# Nanobody contacts on an acetyltransferase from Alphaproteobacteria

## The covered surface

The surface covered by the binder was a largely helical patch of an acetyltransferase from Alphaproteobacteria, bordered by strands and by the loop at the start of the chain. Small nonpolar side chains lay at its middle, with a tyrosine, several arginines, a lysine and a glutamate around them. The binder was a nanobody, altered one residue at a time. All structures and binding changes given here were computed by a model that scores predicted interfaces; none was measured.

Target sequence: MTFSIRPATPADACHLPGVERSAAQVFRTVPELAWLAEGEVLPIEAHHACMEQHACWVAVDGHDRPLGFLSAERCGRDLHILEMSVARQVQGRGLGYRLLACAVAGAREHGLSGLTLTTFCTVAWNAPFYRKAGFHIIAPSALEPHLAARLRQEAEAGFGPGTRCAMRRDVTG

Starting nanobody, the first reference: QVQLVESGGGLVQAGGSLRLSCAASGSLSDFDIVGWYRQAPGKQRELVAAIFLDGDPDYADSVKGRFTLSRDNAKNTVYLQMNSLKPEDTAVYYCNVVGTNEYWGQGTQVTVSS

Modelled complex:
């Protein structure tokens, strides 16, 4: 099966919660994070908002069905990634990197300075994955207000202290 | 339009080496990621190795320590050095670049005999 990456359209939005739920099944392999396999996902309305900002991309199969996505929103001079998910059965095939490359290009085309996200610091498909894509962990003393607010919200939602971090990648060119 | 042309494939005995090349008709600096993928008969295309322009290379677990991805920006060429080849490495190998647009090469066959 060959996959293509394209900007998302409104017709894609109804499929993305299911892709996120499928992707989340990988957390069952990490006992302390297994509860995330049944956690809440971004609602369709959030994906529509990302699409209105031209900040949503999908990985589709040969039948144009989404099996991966990246949904983002603009925050100041940066593009903040709200969620990137690849369906469990097609993980490990490079789709995450291809989606990220599209988001970097999109941020550049819109004159933005970088990309940001929050993720688990030590989980192999999280912070270490993003480091290879050129992201770096932002020191707590250097957090912009919107990132600090997001991390506080995660802590209030039950994420353990120090398990989540914010990361940033500069957009060059 | 960017064209990618792979070369360097062929038949090799297990334990041998090959170096694949992917020549781009445009500047590799215009892309955020370059990589190599492969597809064995009856299998889906899988990632072999990839690198963001300003990142570190990442490799599939099955090839770590045996394959090395590199590039020569002056020649607009991406390389895959494949050492200690196994019959399981037999596949068509494709070059891929992604930026504003995504491009694929036509592929080069690698066959590893036991």
């Amino acid at each position: 099966m060959t996959f293509s990456i394209r900007p998302a359209t409104p017709a894609d939005a109804c499929h993305l919660p299911g892709v996120e739920r499928s992707a989340a099944q990988v957390f069952r392999t990490v006992p302390e994070l297994a509860w995330l396999a049944e956690g809440e996902v971004l609602p369709i309305e959030a994906h529509h908002a990302c699409m209105e900002q031209h900040a949503c991309w999908v990985a589709v199969d040969g039948h144009d069905r989404p099996l991966g996505f990246l949904s983002a929103e603009r925050c100041g001079r940066d593009l903040h990634i709200l969620e990137m998910s690849v369906a469990r059965q097609v993980q490990g095939r490079g789709l995450g990197y291809r989606l990220l490359a599209c988001a970097v290009a999109g941020a550049r085309e819109h004159g933005l300075s970088g990309l940001t996200l929050t993720t688990f610091c030590t989980v192999a498909w999280n912070a270490p994955f993003y480091r290879k894509a050129g992201f770096h962990i932002i020191a707590p003393s250097a957090l912009e207000p919107h990132l600090a607010a997001r991390l506080r919200q995660e802590a209030e939602a039950g994420f353990g202290p120090g398990t989540r971090c914010a990361m940033r990648r500069d957009v060059t060119g | 339009q960017v064209q990618l042309v792979e070369s360097g494939g062929g038949l090799v005995q297990a334990g041998g080496s090959l170096r694949l090349s992917c020549a781009a008709s445009g500047s590799l600096s215009d892309f955020d990621i370059v990589g190599w993928y492969r597809q064995a008969p009856g299998k889906q295309r899988e990632l072999v190795a990839a690198i963001f322009l300003d990142g570190d290379p990442d490799y599939a677990d099955s090839v770590k320590g045996r394959f090395t991805l590199s590039r020569d920006n002056a020649k607009n060429t991406v390389y895959l050095q494949m050492n200690s080849l196994k019959p399981e490495d037999t596949a068509v190998y494709y070059c891929n670049v992604v930026g504003t647009n995504e491009y694929w090469g036509q592929g080069t066959q690698v066959t590893v005999s036991s």

Residues are numbered sequentially along each chain as shown, not by an antibody scheme. In the starting model, the binder's Phe52 in CDR2 lay against the target's Tyr97, Leu100, Ala101 and Ala133. Binder acids faced target bases: Asp32 paired with Arg108, Asp54 with Arg169, Asp58 with Lys132 and Glu102 with Arg98. Val98 in CDR3 touched Ala101, and framework residues reached Met1, Arg93, Gly94 and Arg98.

## CDR3 beside Glu109 and Ala101

When it came to Thr100 to Glu, in CDR3, binding to the target was predicted to get worse. The binder's Thr100 had hydrogen-bonded to the target's Glu109. The substitution put a second negative charge close to that glutamate, and repulsion between like charges probably explains the loss. The reference stayed as it was.

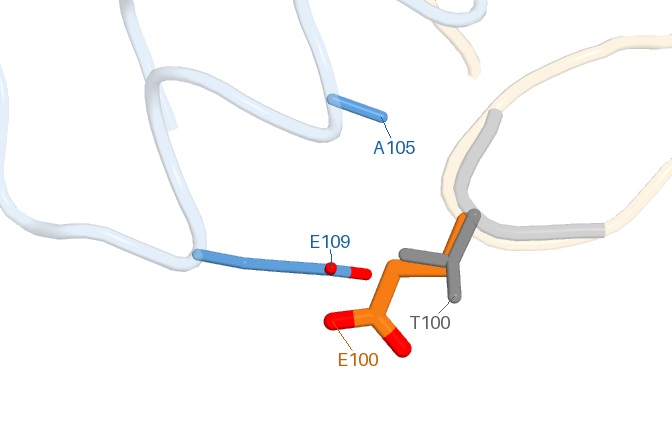
Close-up of Thr100 to Glu, with the old side chain in gray, the new one in orange and the target's Ala105 and Glu109 in blue. Here and below, any dashes link polar atoms that lie close in one sampled model; only those that persist from model to model count as bonds in the text.

The Val98 to Gln mutant, also altered in CDR3, was expected to bind the target far less avidly than the reference. Val98 had rested on the target's Ala101. With Gln98 the model reached no placement it could trust, so no new contacts can be read. A polar side chain probably suited this nonpolar spot poorly. The substitution was not kept.

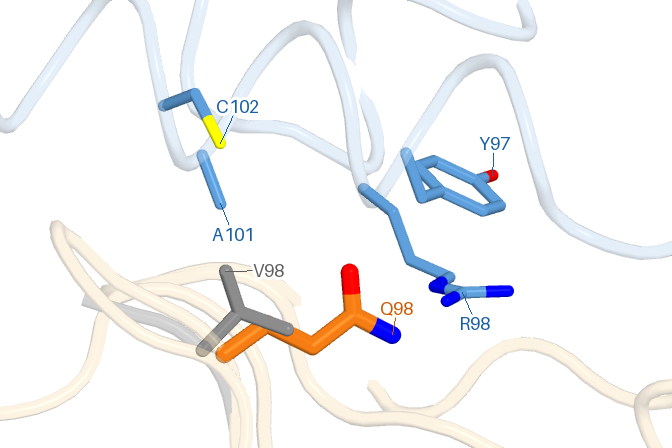
Close-up of Val98 to Gln, the variant laid onto the earlier design's pose, with target residues Tyr97, Arg98, Ala101 and Cys102.

## CDR2 beside Tyr97 and Arg169

Once Phe52 to Ile was introduced in CDR2, the binder became a far weaker one by prediction. Phe52 had covered the target's Tyr97, Leu100, Ala101 and Ala133. The model gave no dependable arrangement for Ile52. The likely reason is the loss of the aromatic ring, which a branched aliphatic chain does not replace. Phe52 remained in the reference.

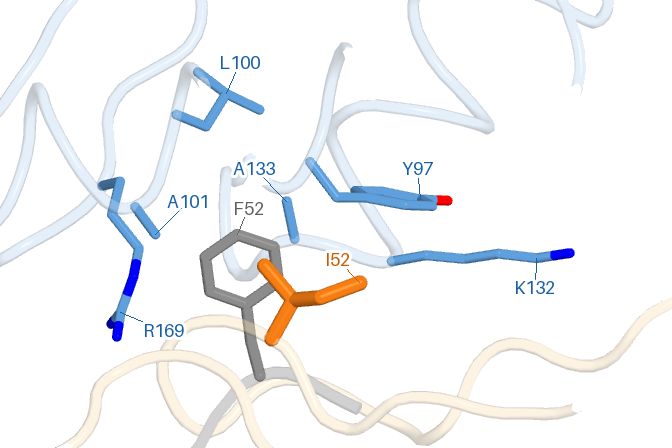
Close-up of Phe52 to Ile, with target residues Tyr97, Leu100, Ala101, Lys132, Ala133 and Arg169.

With Asp54 to Glu, further along CDR2, the overall complex was predicted to be about as tightly bound. Asp54 had formed a salt bridge with the target's Arg169. Glu54 kept the negative charge but was left with only slight contact with Gly134, Arg169 and Thr172. Losing the salt bridge without a predicted penalty suggests that it contributed little. The reference kept Asp54.

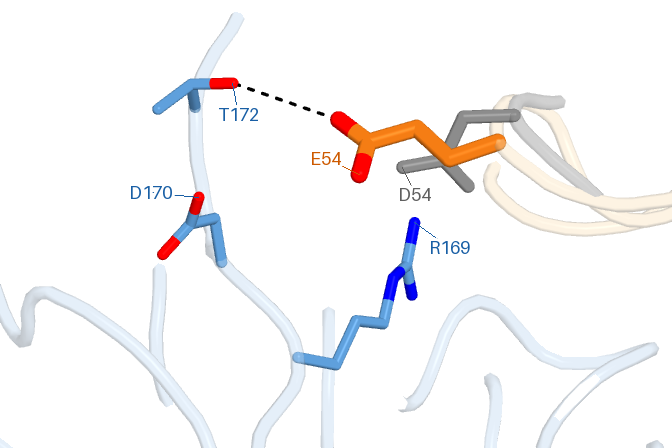
Close-up of Asp54 to Glu, with target residues Arg169, Asp170 and Thr172.

## CDR3 beside Arg98

Computed for Glu102 to Tyr, in CDR3: far weaker binding to the target. Glu102 had formed a salt bridge with the target's Arg98. Tyrosine carries no negative charge to offer that arginine, which probably accounts for the loss, although the model found no reliable pose from which to read its contacts. Glu102 stayed in the reference.

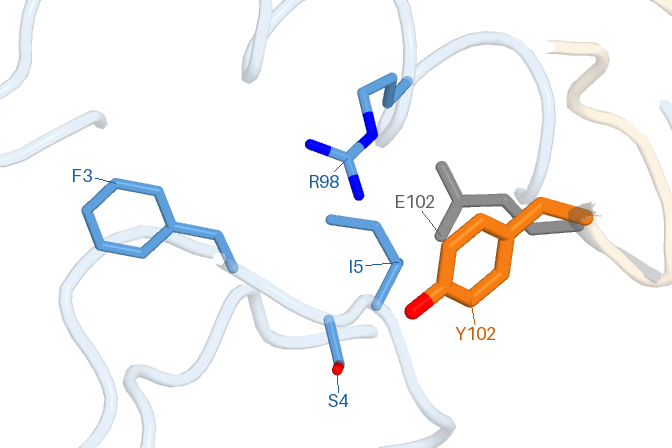
Close-up of Glu102 to Tyr, the variant laid onto the earlier design's pose, with target residues Phe3, Ser4, Ile5 and Arg98.

When it came to Glu102 to Trp, at the same position, binding to the target was again predicted to get far worse. The same salt bridge with Arg98 was at stake, and once more no trustworthy pose emerged. Tryptophan is larger than tyrosine but equally unable to supply the negative charge. The reference was unchanged.

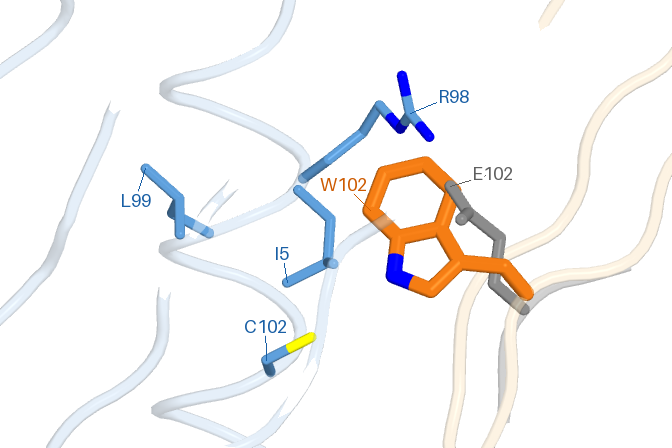
Close-up of Glu102 to Trp, the variant laid onto the earlier design's pose, with target residues Ile5, Arg98, Leu99 and Cys102.

## CDR2 across the helical surface

The Phe52 to Leu mutant was expected to bind the target far less avidly than the reference. The residue replaced was again the one covering the target's Tyr97, Leu100, Ala101 and Ala133, and the predicted position of the binder became unreliable. Leucine, like isoleucine, is nonpolar but has no ring, so greasiness alone was probably not enough here. Phe52 was retained.

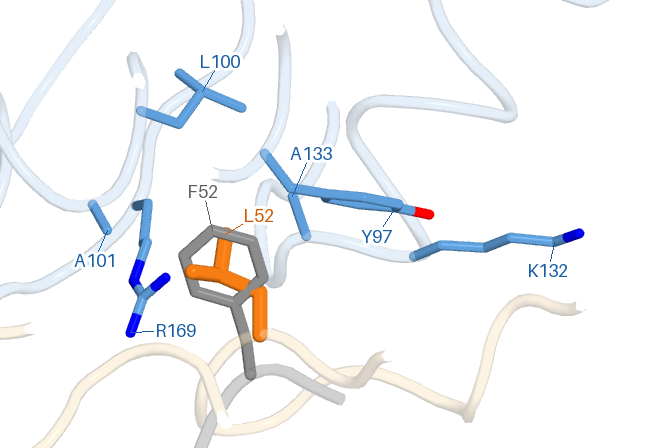
Close-up of Phe52 to Leu, with target residues Tyr97, Leu100, Ala101, Lys132, Ala133 and Arg169.

Once Gly55 to Tyr was introduced in CDR2, the binder became a far weaker one by prediction. Gly55 had made only marginal contact with the target's Lys132 and Gly134. The mutant was modelled in a different pose, where Tyr55 lay against Met1, Leu67 and Gln89 and hydrogen-bonded to Asp61. The original site probably had no room for so large a side chain. Gly55 was kept.

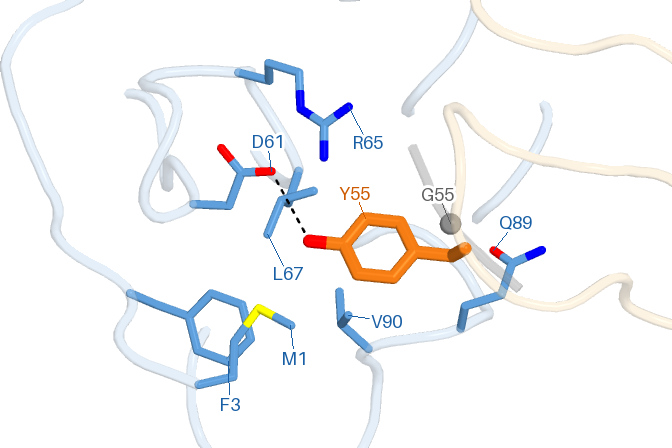
Close-up of Gly55 to Tyr, the old binder laid onto the new pose, with target residues Met1, Phe3, Asp61, Arg65, Leu67, Gln89 and Val90.

With Phe52 to Trp, the overall complex was predicted to be more tightly bound. Trp52 kept all of Phe52's contacts with the target and added Lys132. Elsewhere, Ile33 lost its contact with Ala101, Asp54 its salt bridge with Arg169, and Asp56 a backbone-to-backbone hydrogen bond with Lys132. The larger aromatic surface probably outweighed these losses. The mutant became the new reference, carrying Trp52 forward.

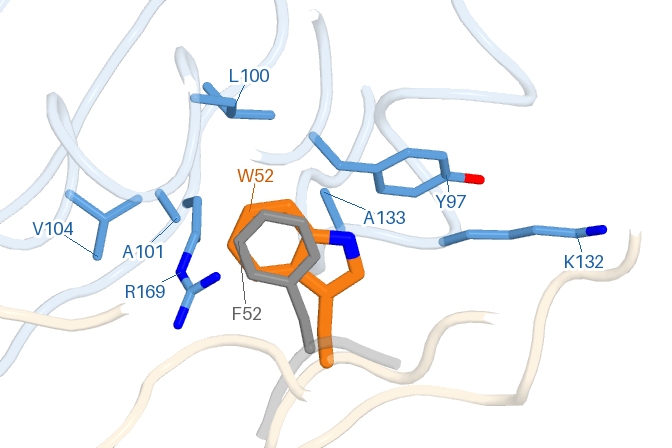
Close-up of Phe52 to Trp, with target residues Tyr97, Leu100, Ala101, Val104, Lys132, Ala133 and Arg169.

Computed for Ala50 to Tyr, at the start of CDR2: far weaker binding to the target. Ala50 had touched the target's Tyr97, and Tyr50 still did. Around it, however, the binder's Trp52 and Asp58 both lost their packing against Tyr97, while Trp52 gained Val104. The bulk of the new side chain probably disturbed its neighbors. The reference kept Ala50.

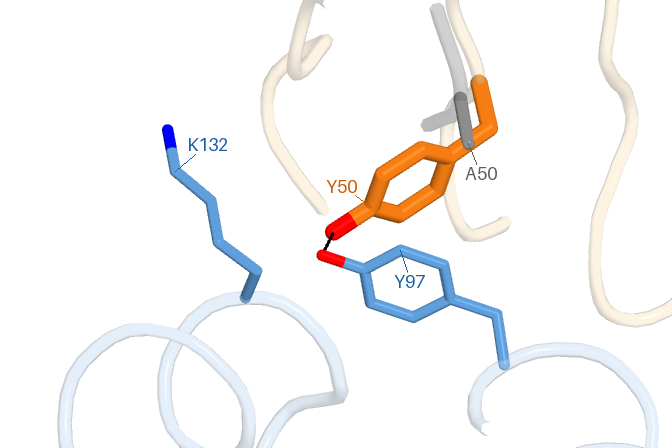
Close-up of Ala50 to Tyr, with target residues Tyr97 and Lys132.

When it came to Trp52 to Met, binding to the target was predicted to get far worse. Met52 still touched Tyr97, Leu100, Ala101 and Ala133, but not Lys132. The binder's Ile33, Leu53 and Asp56 gained contacts with Ala101, Arg169 and Lys132 respectively, whereas Gln44 lost a hydrogen bond to the backbone of Met1 and Trp104 lost Arg98. As with isoleucine and leucine, the missing aromatic ring is the likeliest cause. Trp52 stayed.

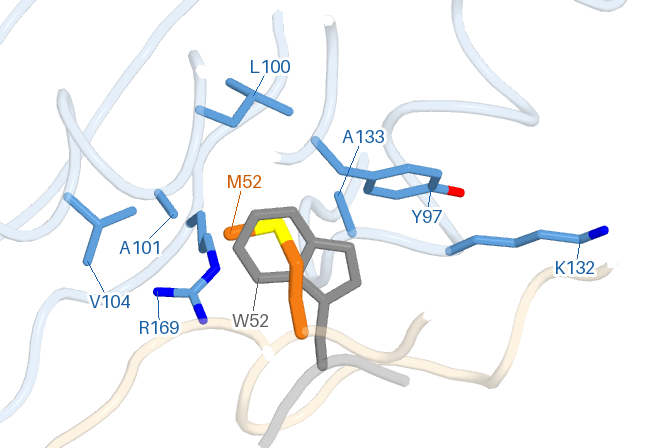
Close-up of Trp52 to Met, with target residues Tyr97, Leu100, Ala101, Val104, Lys132, Ala133 and Arg169.

The Asp54 to Asn mutant was expected to bind the target more avidly than the reference. Beside Trp52, Asp54 had already lost its salt bridge and only grazed the target's Arg169; Asn54 was just as lightly placed, near Gly173. Such faint contacts do not explain the gain. Asn54 joined Trp52 in the new reference.

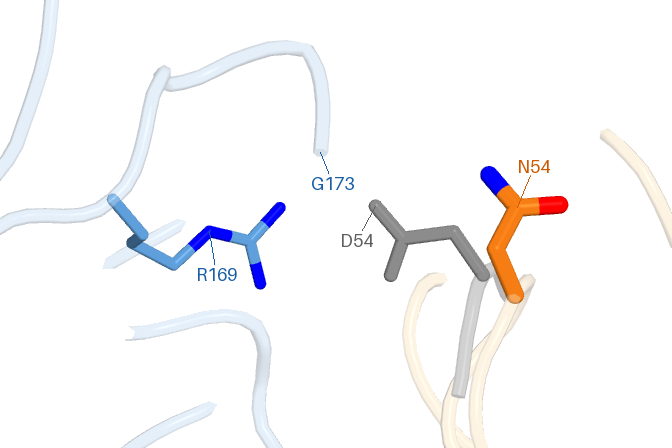
Close-up of Asp54 to Asn, with target residues Arg169 and Gly173.

## CDR1 beside Arg108 and Arg169

Once Asp32 to Glu was introduced in CDR1, the binder became a tighter one by prediction. Asp32 had formed a salt bridge with the target's Arg108. Glu32 kept it, added another with Arg169, and lay against Ala101, Val104 and Ala105. Nearby, Ile33 regained Ala101, Val98 reached Arg98, and the backbone of Pro57 hydrogen-bonded to Lys132, while Leu47 lost Arg93. The same charge on a longer side chain probably served both arginines. Glu32 was carried forward in the new reference with Trp52 and Asn54.

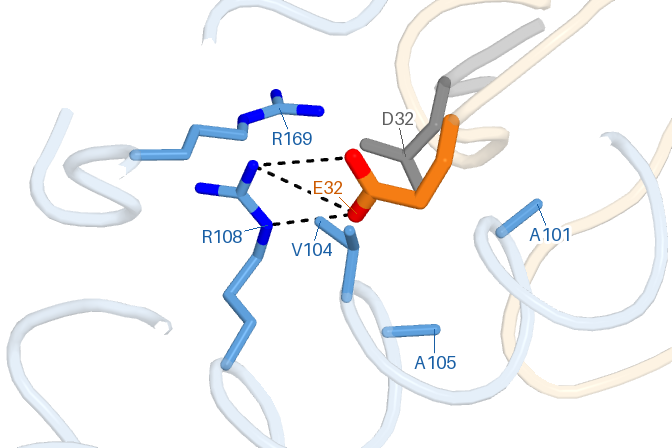
Close-up of Asp32 to Glu, with target residues Ala101, Val104, Ala105, Arg108 and Arg169.

## CDR3 across Arg98 and Ala101

With Val98 to Ile, the overall complex was predicted to be more loosely bound. Both side chains touched the target's Arg98 and Ala101, so the listed contacts do not explain the decline. Val98 stayed in the reference.

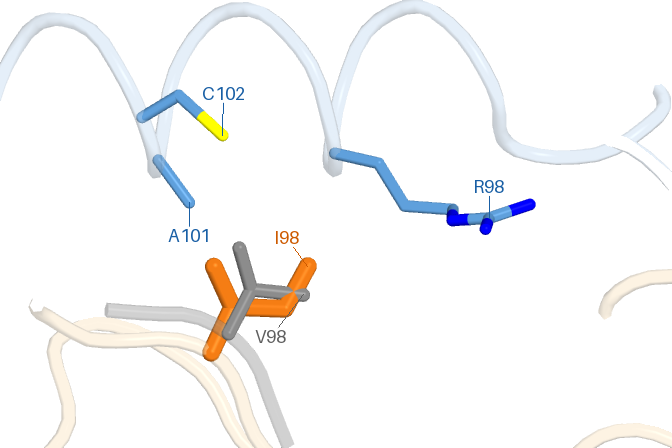
Close-up of Val98 to Ile, with target residues Arg98, Ala101 and Cys102.

Computed for Val98 to Met: binding to the target about unaltered. Met98 kept Arg98 and Ala101 and added Ile5, but the binder's Ile33 lost Ala101 and Trp104 lost Arg98. These changes may have offset one another. The reference retained Val98.

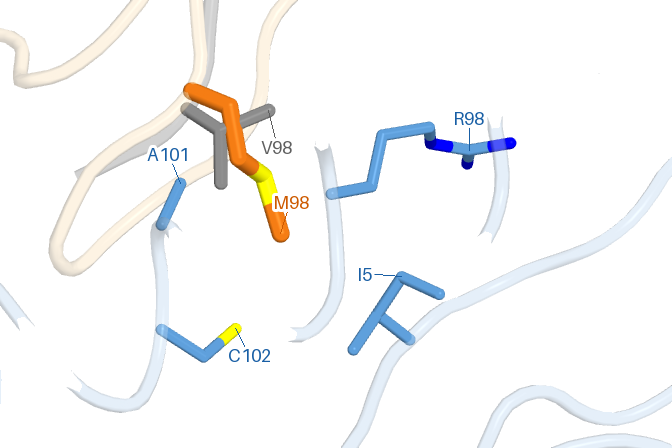
Close-up of Val98 to Met, with target residues Ile5, Arg98, Ala101 and Cys102.

When it came to Asn96 to Tyr, near the start of CDR3, binding to the target was predicted to get far worse. Asn96 had only skimmed the target's Arg98, whereas Tyr96 lay firmly against it. Glu102 also gained contact with Ile5, including a hydrogen bond to its backbone. In exchange, Val98 lost Arg98, Leu47 lost Gly94, and Pro57 lost its backbone hydrogen bond to Lys132. The large ring probably crowded out established contacts. Asn96 was kept.

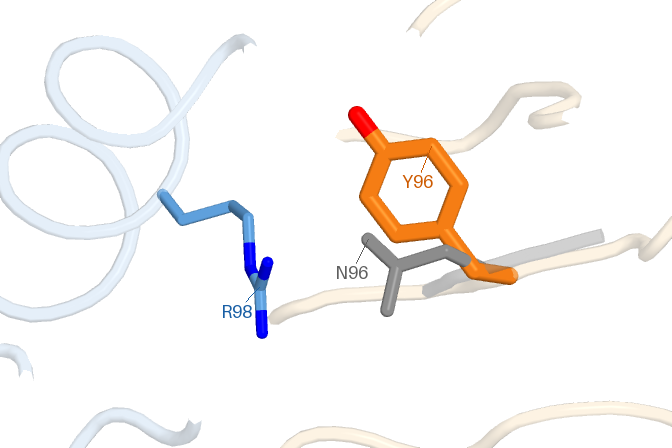
Close-up of Asn96 to Tyr, with target residue Arg98.

## The loop tips

The Leu53 to Phe mutant, altered in CDR2, was expected to bind the target about as the reference did. Leu53 had made only faint contact with the target's Arg169, and Phe53 made no lasting contact at all. The binder's Tyr37 gained Arg98. With so little resting on this side chain, a small effect is unsurprising. Leu53 remained.

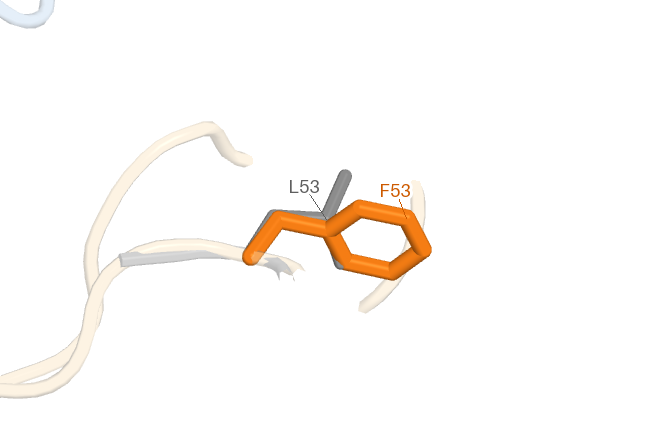
Close-up of Leu53 to Phe, with no target residue close enough to be drawn.

Once Gly99 to Ala was introduced in CDR3, the binder became neither clearly tighter nor clearly weaker by prediction. Both residues sat lightly near the target's Ala101, Cys102 and Ala105. The added methyl group is small, which fits the lack of a clear change. The reference kept Gly99.

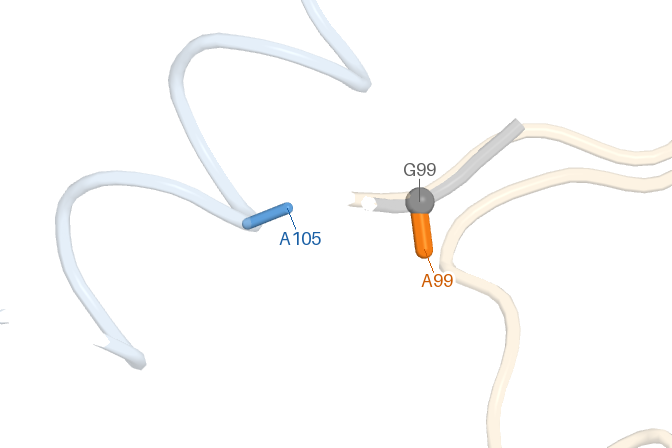
Close-up of Gly99 to Ala, with target residue Ala105.

## The complete interface

The best design overall was therefore the reference carrying Phe52 to Trp, Asp54 to Asn and Asp32 to Glu. It was predicted to bind far better than the starting nanobody, and its modelled interface was a confident one.

Final nanobody sequence: QVQLVESGGGLVQAGGSLRLSCAASGSLSDFEIVGWYRQAPGKQRELVAAIWLNGDPDYADSVKGRFTLSRDNAKNTVYLQMNSLKPEDTAVYYCNVVGTNEYWGQGTQVTVSS

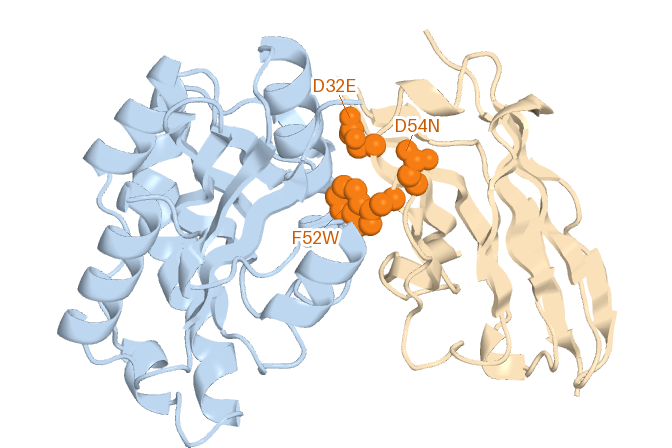
The whole final complex, with the target in pale blue, the binder in pale orange and the side chains that differ from the start as orange spheres.

## What this target wants from a binder

The predictions favored a broad aromatic side chain at binder position 52, over the target's Tyr97, Leu100, Ala101 and Ala133. Tryptophan was preferred to phenylalanine, and isoleucine, leucine and methionine all fared far worse. Position 50, beside it, favored small alanine over bulky tyrosine, and position 55 favored glycine over tyrosine.

Negative charge was favored where it met the target's arginines: glutamate at position 32, near Arg108 and Arg169, and glutamate at position 102, near Arg98. At position 100, by contrast, a negative charge beside the target's Glu109 was best avoided. Charge at position 54 seemed dispensable: glutamate changed little in the starting design, and asparagine was predicted to help once Trp52 was present, for reasons the contacts leave open.

Position 98 favored a nonpolar side chain, but shape mattered in ways the contacts do not explain: valine and methionine were about equal, isoleucine was worse and glutamine far worse. At position 96, tyrosine's new contact with Arg98 came with losses elsewhere, so a local gain was a poor guide to the whole. Positions 53 and 99 tolerated the one modest substitution tried at each. Overall, the predictions favored an aromatic center, acids facing the arginines, and small residues where the loops run close to the target.